The starting design was an antibody Fv modelled against a patch of helices, strands and a loop on a DUF5678 domain-containing protein from Candidatus Bathyarchaeota.

Target sequence: MYVIITLHRESEIMDDSQILEILKRVEKDSRWLSENYEEIQSKYEGKIIAIKDSQIICEGNTMDEVLNKLEKKGENISFLLIESIPPKDVSFIL

Starting design: VH: QVQLVQSGAEVKKPGSSVKVSCKASGYTLTPQDIHWVRQAPGQGLEWMGWISINSGKTQYNEKFKGRVTITADKSTSTAYMELSSLRSEDTAVYYCAREENSALYWGQGTTVTVSS VL: DIQMTQSPSSLSASVGDRVTITCKASQNVYSALAWYQQKPGKAPKSLISSASRLVSGVPSRFSGSGSGTDFTLTISSLQPEDFATYFCQQYYGTPDTFGQGTKVEIK

Backbone model:
């Protein structure tokens, strides 16, 4: 199990309770994504989406586009689930 | 698919205000973000601002700061744009547009004519 | 503000012609660029987003290319319904800004 924690530029290492809250939020949003995956993939195949509080708050065609939109909206990306949604009919070439 | 329906055309006197509505209908998994863009006769498109219907967050073009107010009513999925202290150069078609897949989907437009 | 400059301002073309319209940004907008078609008395219609992604339902004769500051909209074989004014839009910076438009007319 890997935990990725983004530190603020001016911040020190977060304490254990802050880390736990981040993990709880990520787990909740990841579960929401799994529960709704068929509908989400149907609408957002080949897209990148940002999820907050069991809602898709932003989508875009590239990571850079999504990050820019989130910044313009004043969102703190450190605590968001950002996912790349695969195309439904992608053939893999080995 | 979400559709946008705007309020009807308006004729206003200089110095007055106008409030244009934009009702969004249909389902989406994202919060609806509504942009406001105007087009004066024979002119290009000019971005005025943006609102999230769900959160009420706004962003304005500084050109219109102090004269434009963008609001929303989440219960009716309706955004509003109010422009105050109207001048003849504010005569334009005012569009609302919803962003989806990095593209804008436009309402039918609302003609605002400012004349004495 | 990021200035968007389109070339040409207008052009005359015949059905079947290949049409190319350019758009230059005053600073890097990466791929945050869209193209719109507008007919007289109508709202703009989206053609391209993210510089090159064709909007669903738009005919494949439309294509977009470029990144950074230089962008191109191409119509590979002009059709009668394509006579319109075309606008580019950057959505990288705030405010969003549009090009002044390119009018495509019947020759």
């Amino acid at each position: 199990m890997y935990v990725i924690i983004t530190l603020h530029r001016e911040s020190e290492i977060m304490d254990d309770s802050q880390i736990l809250e981040i993990l709880k939020r990520v787990e909740k949003d990841s579960r929401w994504l799994s529960e709704n995956y068929e509908e989400i993939q149907s609408k957002y195949e080949g897209k990148i989406i940002a999820i907050k509080d069991s809602q898709i708050i932003c989508e875009g065609n590239t990571m850079d586009e999504v990050l820019n939109k989130l910044e313009k909206k004043g969102e703190n990306i450190s605590f968001l689930l950002i996912e790349s949604i695969p195309p439904k009919d992608v053939s893999f070439i080995l | 698919q979400v559709q946008l329906v705007q309020s009807g055309a308006e004729v206003k006197k200089p110095g007055s205000s106008v409030k244009v509505s934009c009702k969004a209908s249909g389902y989406t998994l994202t919060p609806q973000d509504i942009h406001w863009v105007r087009q004066a006769p024979g002119q290009g498109l000019e971005w005025m601002g943006w609102i999230s219907i769900n959160s009420g967050k706004t962003q304005y073009n500084e050109k219109f700061k102090g004269r434009v107010t963008i609001t929303a009513d989440k219960s009716t999925s309706t955004a509003y744009m109010e422009l105050s202290s109207l001048r003849s150069e504010d005569t334009a078609v005012y569009y609302c547009a919803r962003e989806e897949n990095s593209a804008l989907y436009w309402g039918q437009g609302t003609t605002v004519t400012v004349s004495s | 503000d990021i200035q968007m400059t389109q070339s040409p301002s207008s052009l005359s073309a015949s059905v079947g012609d290949r049409v190319t319209i350019t758009c230059k940004a005053s600073q890097n907008v990466y791929s945050a660029l869209a193209w719109y078609q507008q007919k007289p008395g109508k709202a703009p219609k989206s053609l391209i987003s993210s510089a090159s992604r064709l909007v669903s339902g738009v005919p494949s004769r439309f294509s977009g290319s470029g990144s950074g500051t230089d962008f191109t909209l191409t119509i590979s074989s002009l059709q009668p319904e394509d006579f319109a004014t075309y606008f580019c839009q950057q959505y990288y910076g705030t405010p969003d800004t549009f090009g002044q438009g390119t009018k495509v007319e019947i020759k």

Binder residues are marked HC (heavy chain) or LC (light chain) and numbered sequentially along each chain. HC Y27, L29, T30 and P31 in CDR-H1 lay against target E39, I40, Y44, I56 and I57. HC D33, HC E99 and LC D96 formed salt bridges with target K73, K69 and K72, respectively. HC S102, LC S50 and LC Y91 hydrogen-bonded to target E65, while LC S50 and R53 engaged target N61.

All structures and effects on binding were computational predictions, not measurements. Each step mutated the parent sequence, meaning the best design up to that point.

## Step 1: HC 99 and LC 53

E to P at HC position 99, with R to G at LC position 53, was a predicted loss for binding. HC E99 had paired with target K69, and LC R53 had hydrogen-bonded to target N61. Neither replacement can make those bonds, but the variant could not be placed reliably, so the cause remained uncertain.

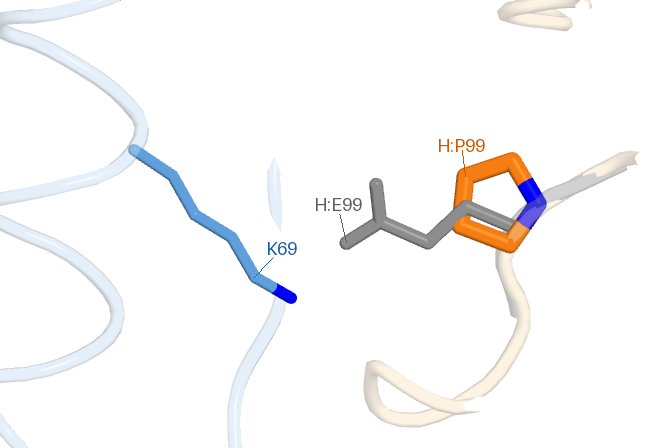
E to P at HC position 99, overlaid on the parent's pose near target K69, with the old side chain gray, the new one orange and the target blue. The close-ups each come from a single predicted structure, whose polar contacts are dashed; the text follows the consensus of the predictions, so the two can differ.

## Step 2: HC 102 and LC 92

Introducing S to R at HC position 102 and Y to G at LC position 92 gave looser predicted binding. No dependable pose emerged. HC S102 had hydrogen-bonded to target E65 and K69, and LC Y92 had rested against target N68. Arginine may have crowded a site suited to serine, and glycine offered no ring for packing.

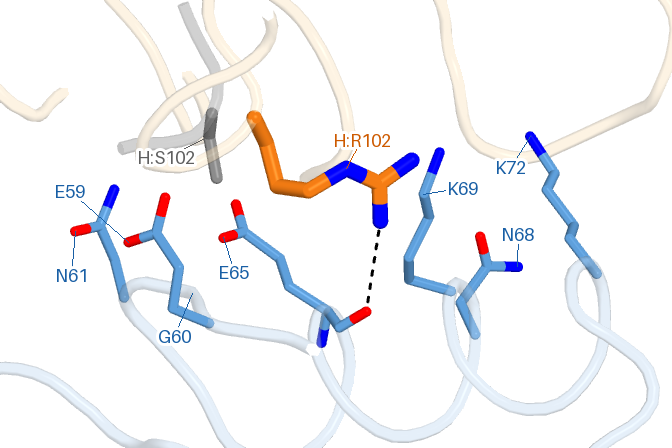
S to R at HC position 102, with target residues including E65 and K69.

## Step 3: LC 53

For R to Y at LC position 53, the computed verdict was a large improvement. Arginine had hydrogen-bonded to target N61 but held its positive charge near target K47. Tyrosine gave up the bond and still packed against N61, suggesting that relief of repulsion outweighed the loss. This variant became the parent sequence.

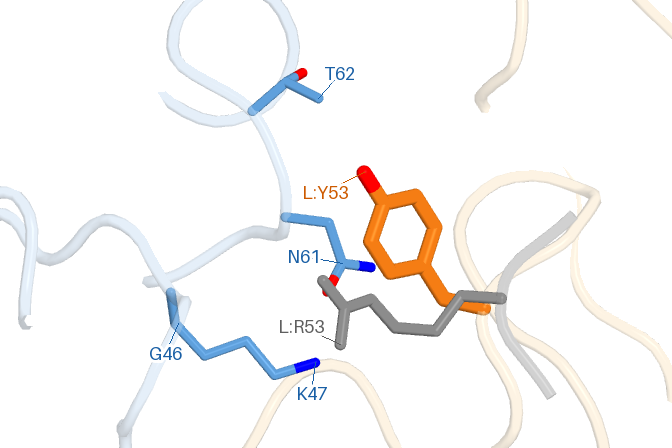
R to Y at LC position 53, with target G46, K47, N61 and T62.

## Step 4: HC 31 and HC 59

P to Y at HC position 31, with Q to E at HC position 59, was expected to make a looser binder than the parent sequence. Proline had lain along target I56 through E59, whereas tyrosine packed only against I57, with a backbone hydrogen bond to I56. HC E59 lost glutamine's bond to the target K72 backbone. Either loss could have outweighed a new contact between HC K57 and target K73.

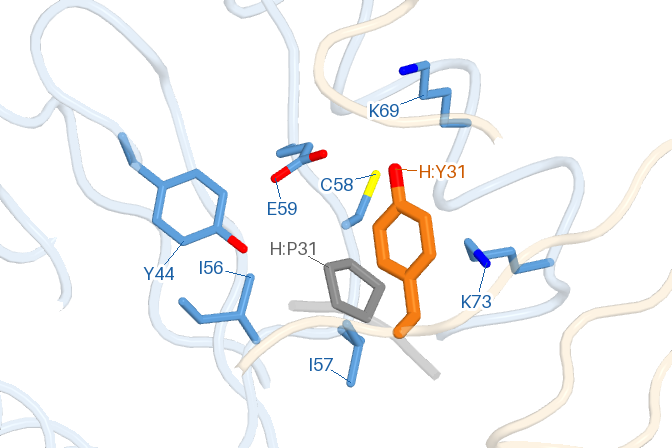
P to Y at HC position 31, with target residues including I56, I57, C58 and E59.

## Step 5: LC 49 and LC 91

Computed against the parent sequence, S to R at LC position 49 with Y to H at LC position 91 was strongly negative for binding. LC S49, a framework residue, had hydrogen-bonded to target N61. LC Y91 had bonded to target E65 and packed against E65 and K69. Without a trustworthy model of the complex, the new contacts were unknown.

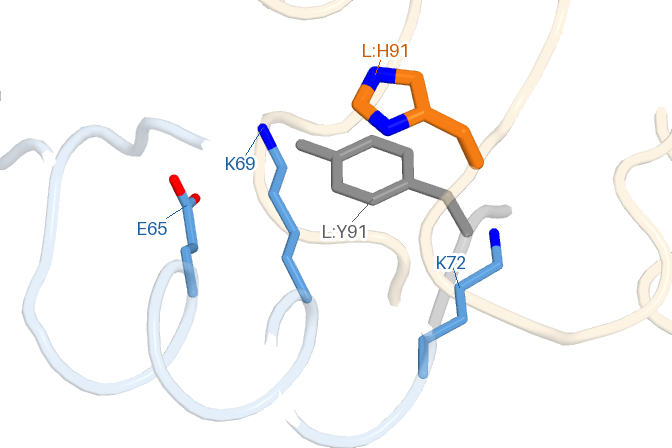
Y to H at LC position 91, with target E65, K69 and K72.

## Step 6: LC 49 and LC 91

S to Y at LC position 49, with Y to R at LC position 91, amounted to a large predicted loss. The bonds to target N61 and E65 were again at stake, and the pose was again unresolved. Tyrosine may have been too bulky for the serine's site, and arginine may have been repelled by target K69 and K72.

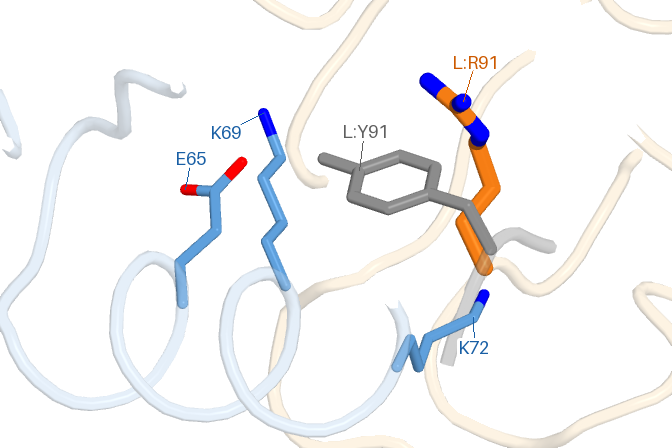
Y to R at LC position 91, with target E65, K69 and K72.

## Step 7: LC 53 and LC 96

Introducing Y to H at LC position 53 and D to L at LC position 96 gave much looser modelled binding. The variant had no reliable placement. Leucine cannot keep aspartate's salt bridge to target K72, and histidine may cover target N61 less well than tyrosine, but the two effects were not separated.

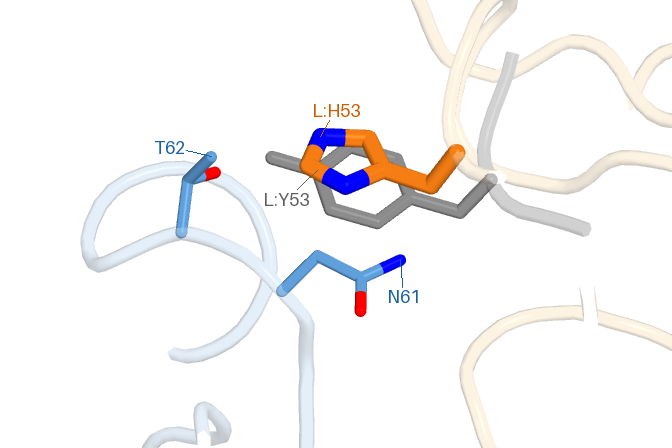
Y to H at LC position 53, with target N61 and T62.

## Step 8: LC 91

With Y to H at LC position 91 alone, the predicted verdict was impairment. Histidine still touched target E65 and kept the backbone bond to target K72, but lost the hydrogen bond to E65 and the packing against K69, probably through shorter reach. HC P31 also lost contact with target E59. The larger drop in step 5 suggested that LC R49 had done additional harm there.

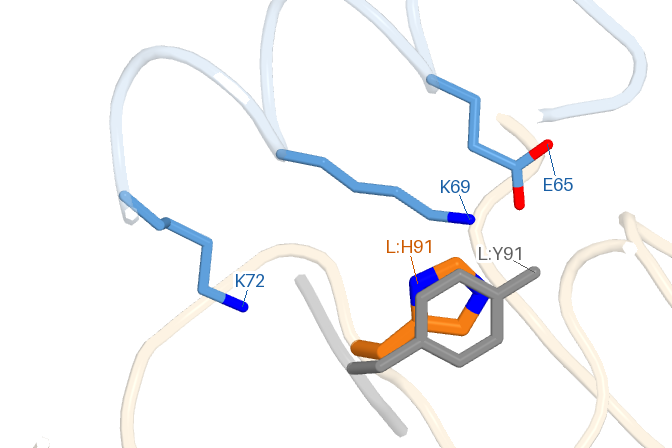
Y to H at LC position 91, beside target E65, K69 and K72.

## Step 9: LC 91

Y to L at LC position 91 was predicted to make a looser binder. Leucine retained only the backbone bond to target K72, although HC Y27 gained a contact with target K43. Together with step 8, this suggested that the site favored tyrosine's long ring and hydroxyl over a smaller ring or simple hydrophobic bulk.

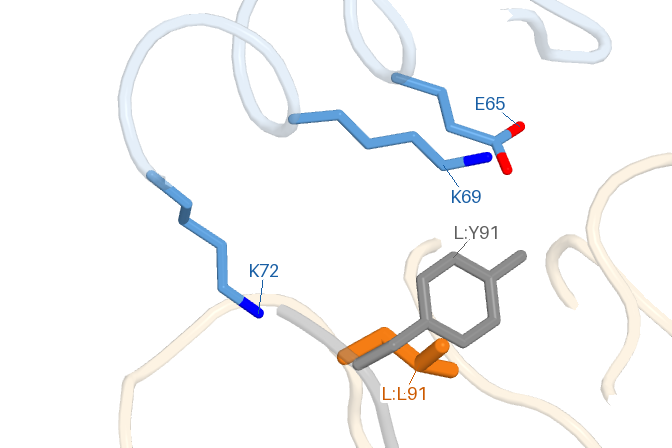
Y to L at LC position 91, with target E65, K69 and K72.

## Step 10: HC 30 and HC 101

T to G at HC position 30, with N to F at HC position 101, was computed as positive for binding. Asparagine had packed against target Y44 alone, while phenylalanine reached K43, Y44, K47 and E59 and kept the backbone bond to E59. An aromatic ring can lie against the aliphatic stems of such charged residues.

HC position 30 only grazed the target before and after, but HC L29 gained packing against target Y44 and I56 and a backbone bond to K43, perhaps because glycine let the loop settle. Neither mutation was isolated, and both entered the parent sequence.

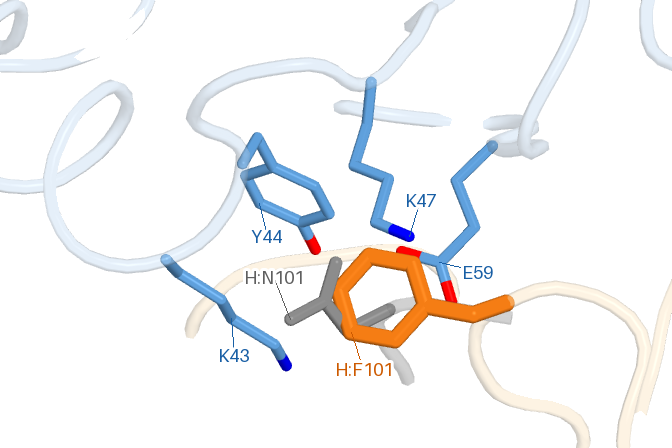
N to F at HC position 101, with target K43, Y44, K47 and E59.

## Step 11: LC 93

G to A at LC position 93 was a non-event for predicted binding. Both residues merely brushed target K72, so the added methyl group apparently had little to act on. The mutation was not kept.

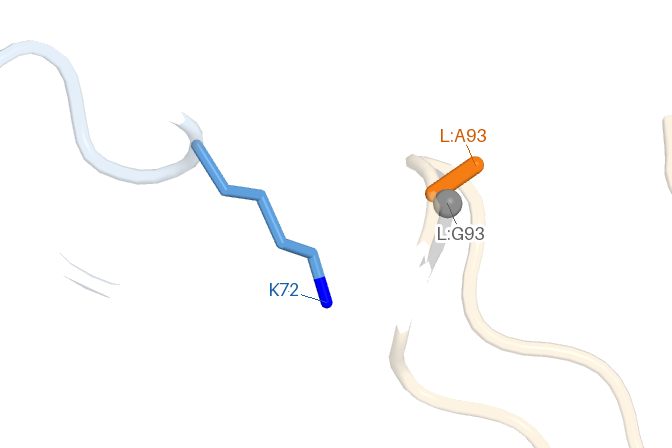
G to A at LC position 93, with target K72.

## Step 12: LC 94

Introducing T to N at LC position 94 left modelled binding steady. Threonine had made marginal contact with target K72, and asparagine made no persistent contact, consistent with a peripheral position. The parent sequence was retained.

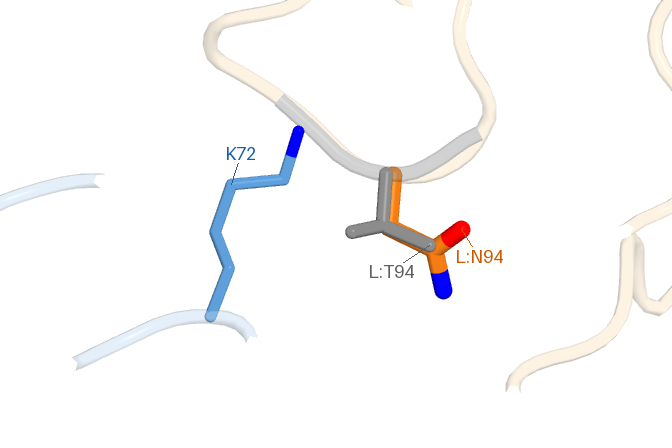
T to N at LC position 94, with target K72.

## Step 13: HC 99 and LC 91

For E to A at HC position 99 with Y to H at LC position 91, the computed verdict was impairment. Alanine lost the salt bridge to target K69, and histidine lost the hydrogen bond to target E65. CDR-H1 gained contacts with target E39 and Y44 but shed others with K43 and C58. Since histidine alone had been unfavorable, alanine's share was unclear.

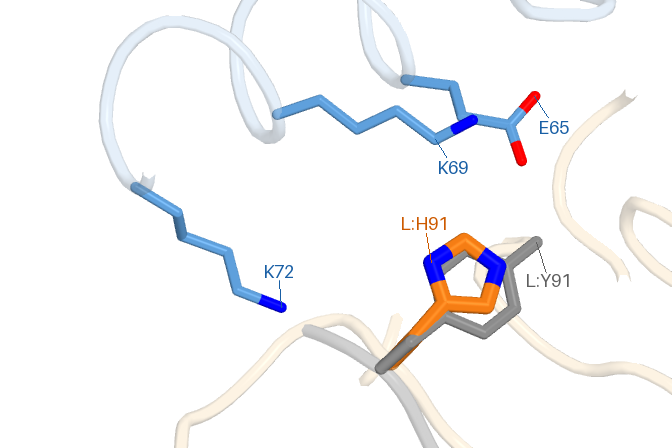
Y to H at LC position 91, near target E65, K69 and K72.

## Step 14: HC 52 and LC 30

S to D at HC position 52, with Y to N at LC position 30, was expected to make a tighter binder. Serine had made no lasting contact, whereas aspartate formed a salt bridge with target K73. LC position 30 had no stable contact either way. Elsewhere, HC Y27 gained a hydrogen bond to target E39 and LC Y92 a backbone bond to target K72, while LC D96 lost its bridge to K72. The new charge pair was a plausible cause, though untested alone. Both mutations were carried forward.

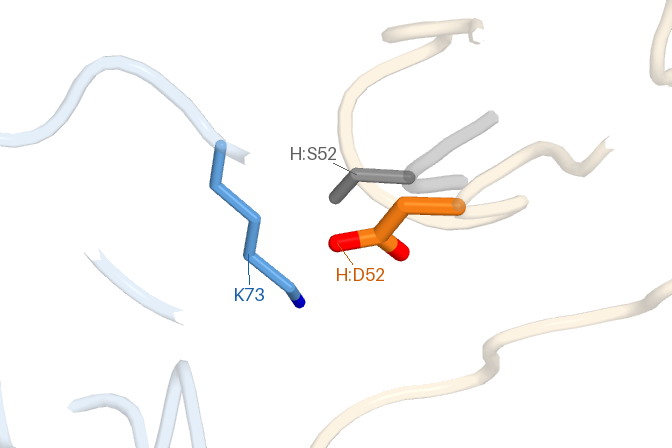
S to D at HC position 52, with target K73.

## Step 15: HC 59 and LC 49

Computed against the parent sequence, Q to E at HC position 59 with S to K at LC position 49 was negative for binding. HC E59 touched target K72 more closely than glutamine had, and HC W50 also gained contact there. However, lysine lost serine's hydrogen bond to target N61, and CDR-H1 lost bonds to target E39, K43 and Y44. These losses probably outweighed the added packing.

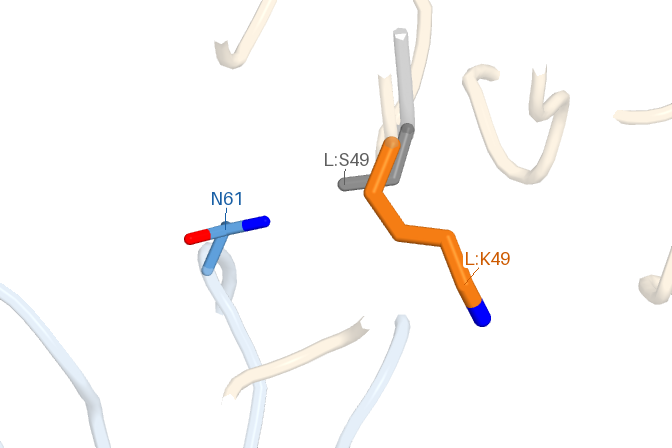
S to K at LC position 49, with target N61.

## Final design and target preferences

The best design came from step 14 and was predicted to bind far better than the start, with a confidently modelled interface. It carried HC G30, D52 and F101 together with LC N30 and Y53.

Final design: VH: QVQLVQSGAEVKKPGSSVKVSCKASGYTLGPQDIHWVRQAPGQGLEWMGWIDINSGKTQYNEKFKGRVTITADKSTSTAYMELSSLRSEDTAVYYCAREEFSALYWGQGTTVTVSS VL: DIQMTQSPSSLSASVGDRVTITCKASQNVNSALAWYQQKPGKAPKSLISSASYLVSGVPSRFSGSGSGTDFTLTISSLQPEDFATYFCQQYYGTPDTFGQGTKVEIK

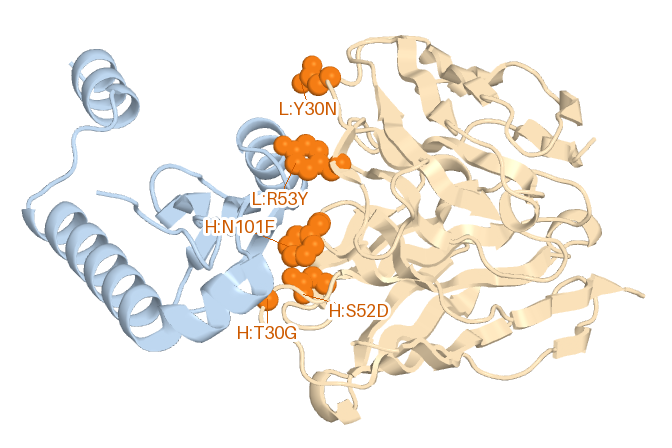
The final complex, with the target pale blue, the binder pale orange and side chains that differ from the start as orange spheres.

The predictions favored acidic side chains facing the target's helical lysines, with HC D33 and D52 at K73 and HC E99 at K69. They also favored nonpolar packing by HC L29, P31 and F101 around target Y44 and the I56 to E59 strand. Near target N61 and E65, the preferred design kept small hydrogen-bonding residues at LC 49, LC 50 and HC 102. Single mutations gave the clearest support to tyrosine at LC 53 and LC 91, while LC 93 and 94 tolerated the modest changes tried.

The predictions argued against a positive charge at LC 53, near target K47, and against replacing LC Y91. On the weaker evidence of paired mutations, they also discouraged large side chains at LC 49 or HC 102, glutamate at HC 59, and removal of HC P31 or E99.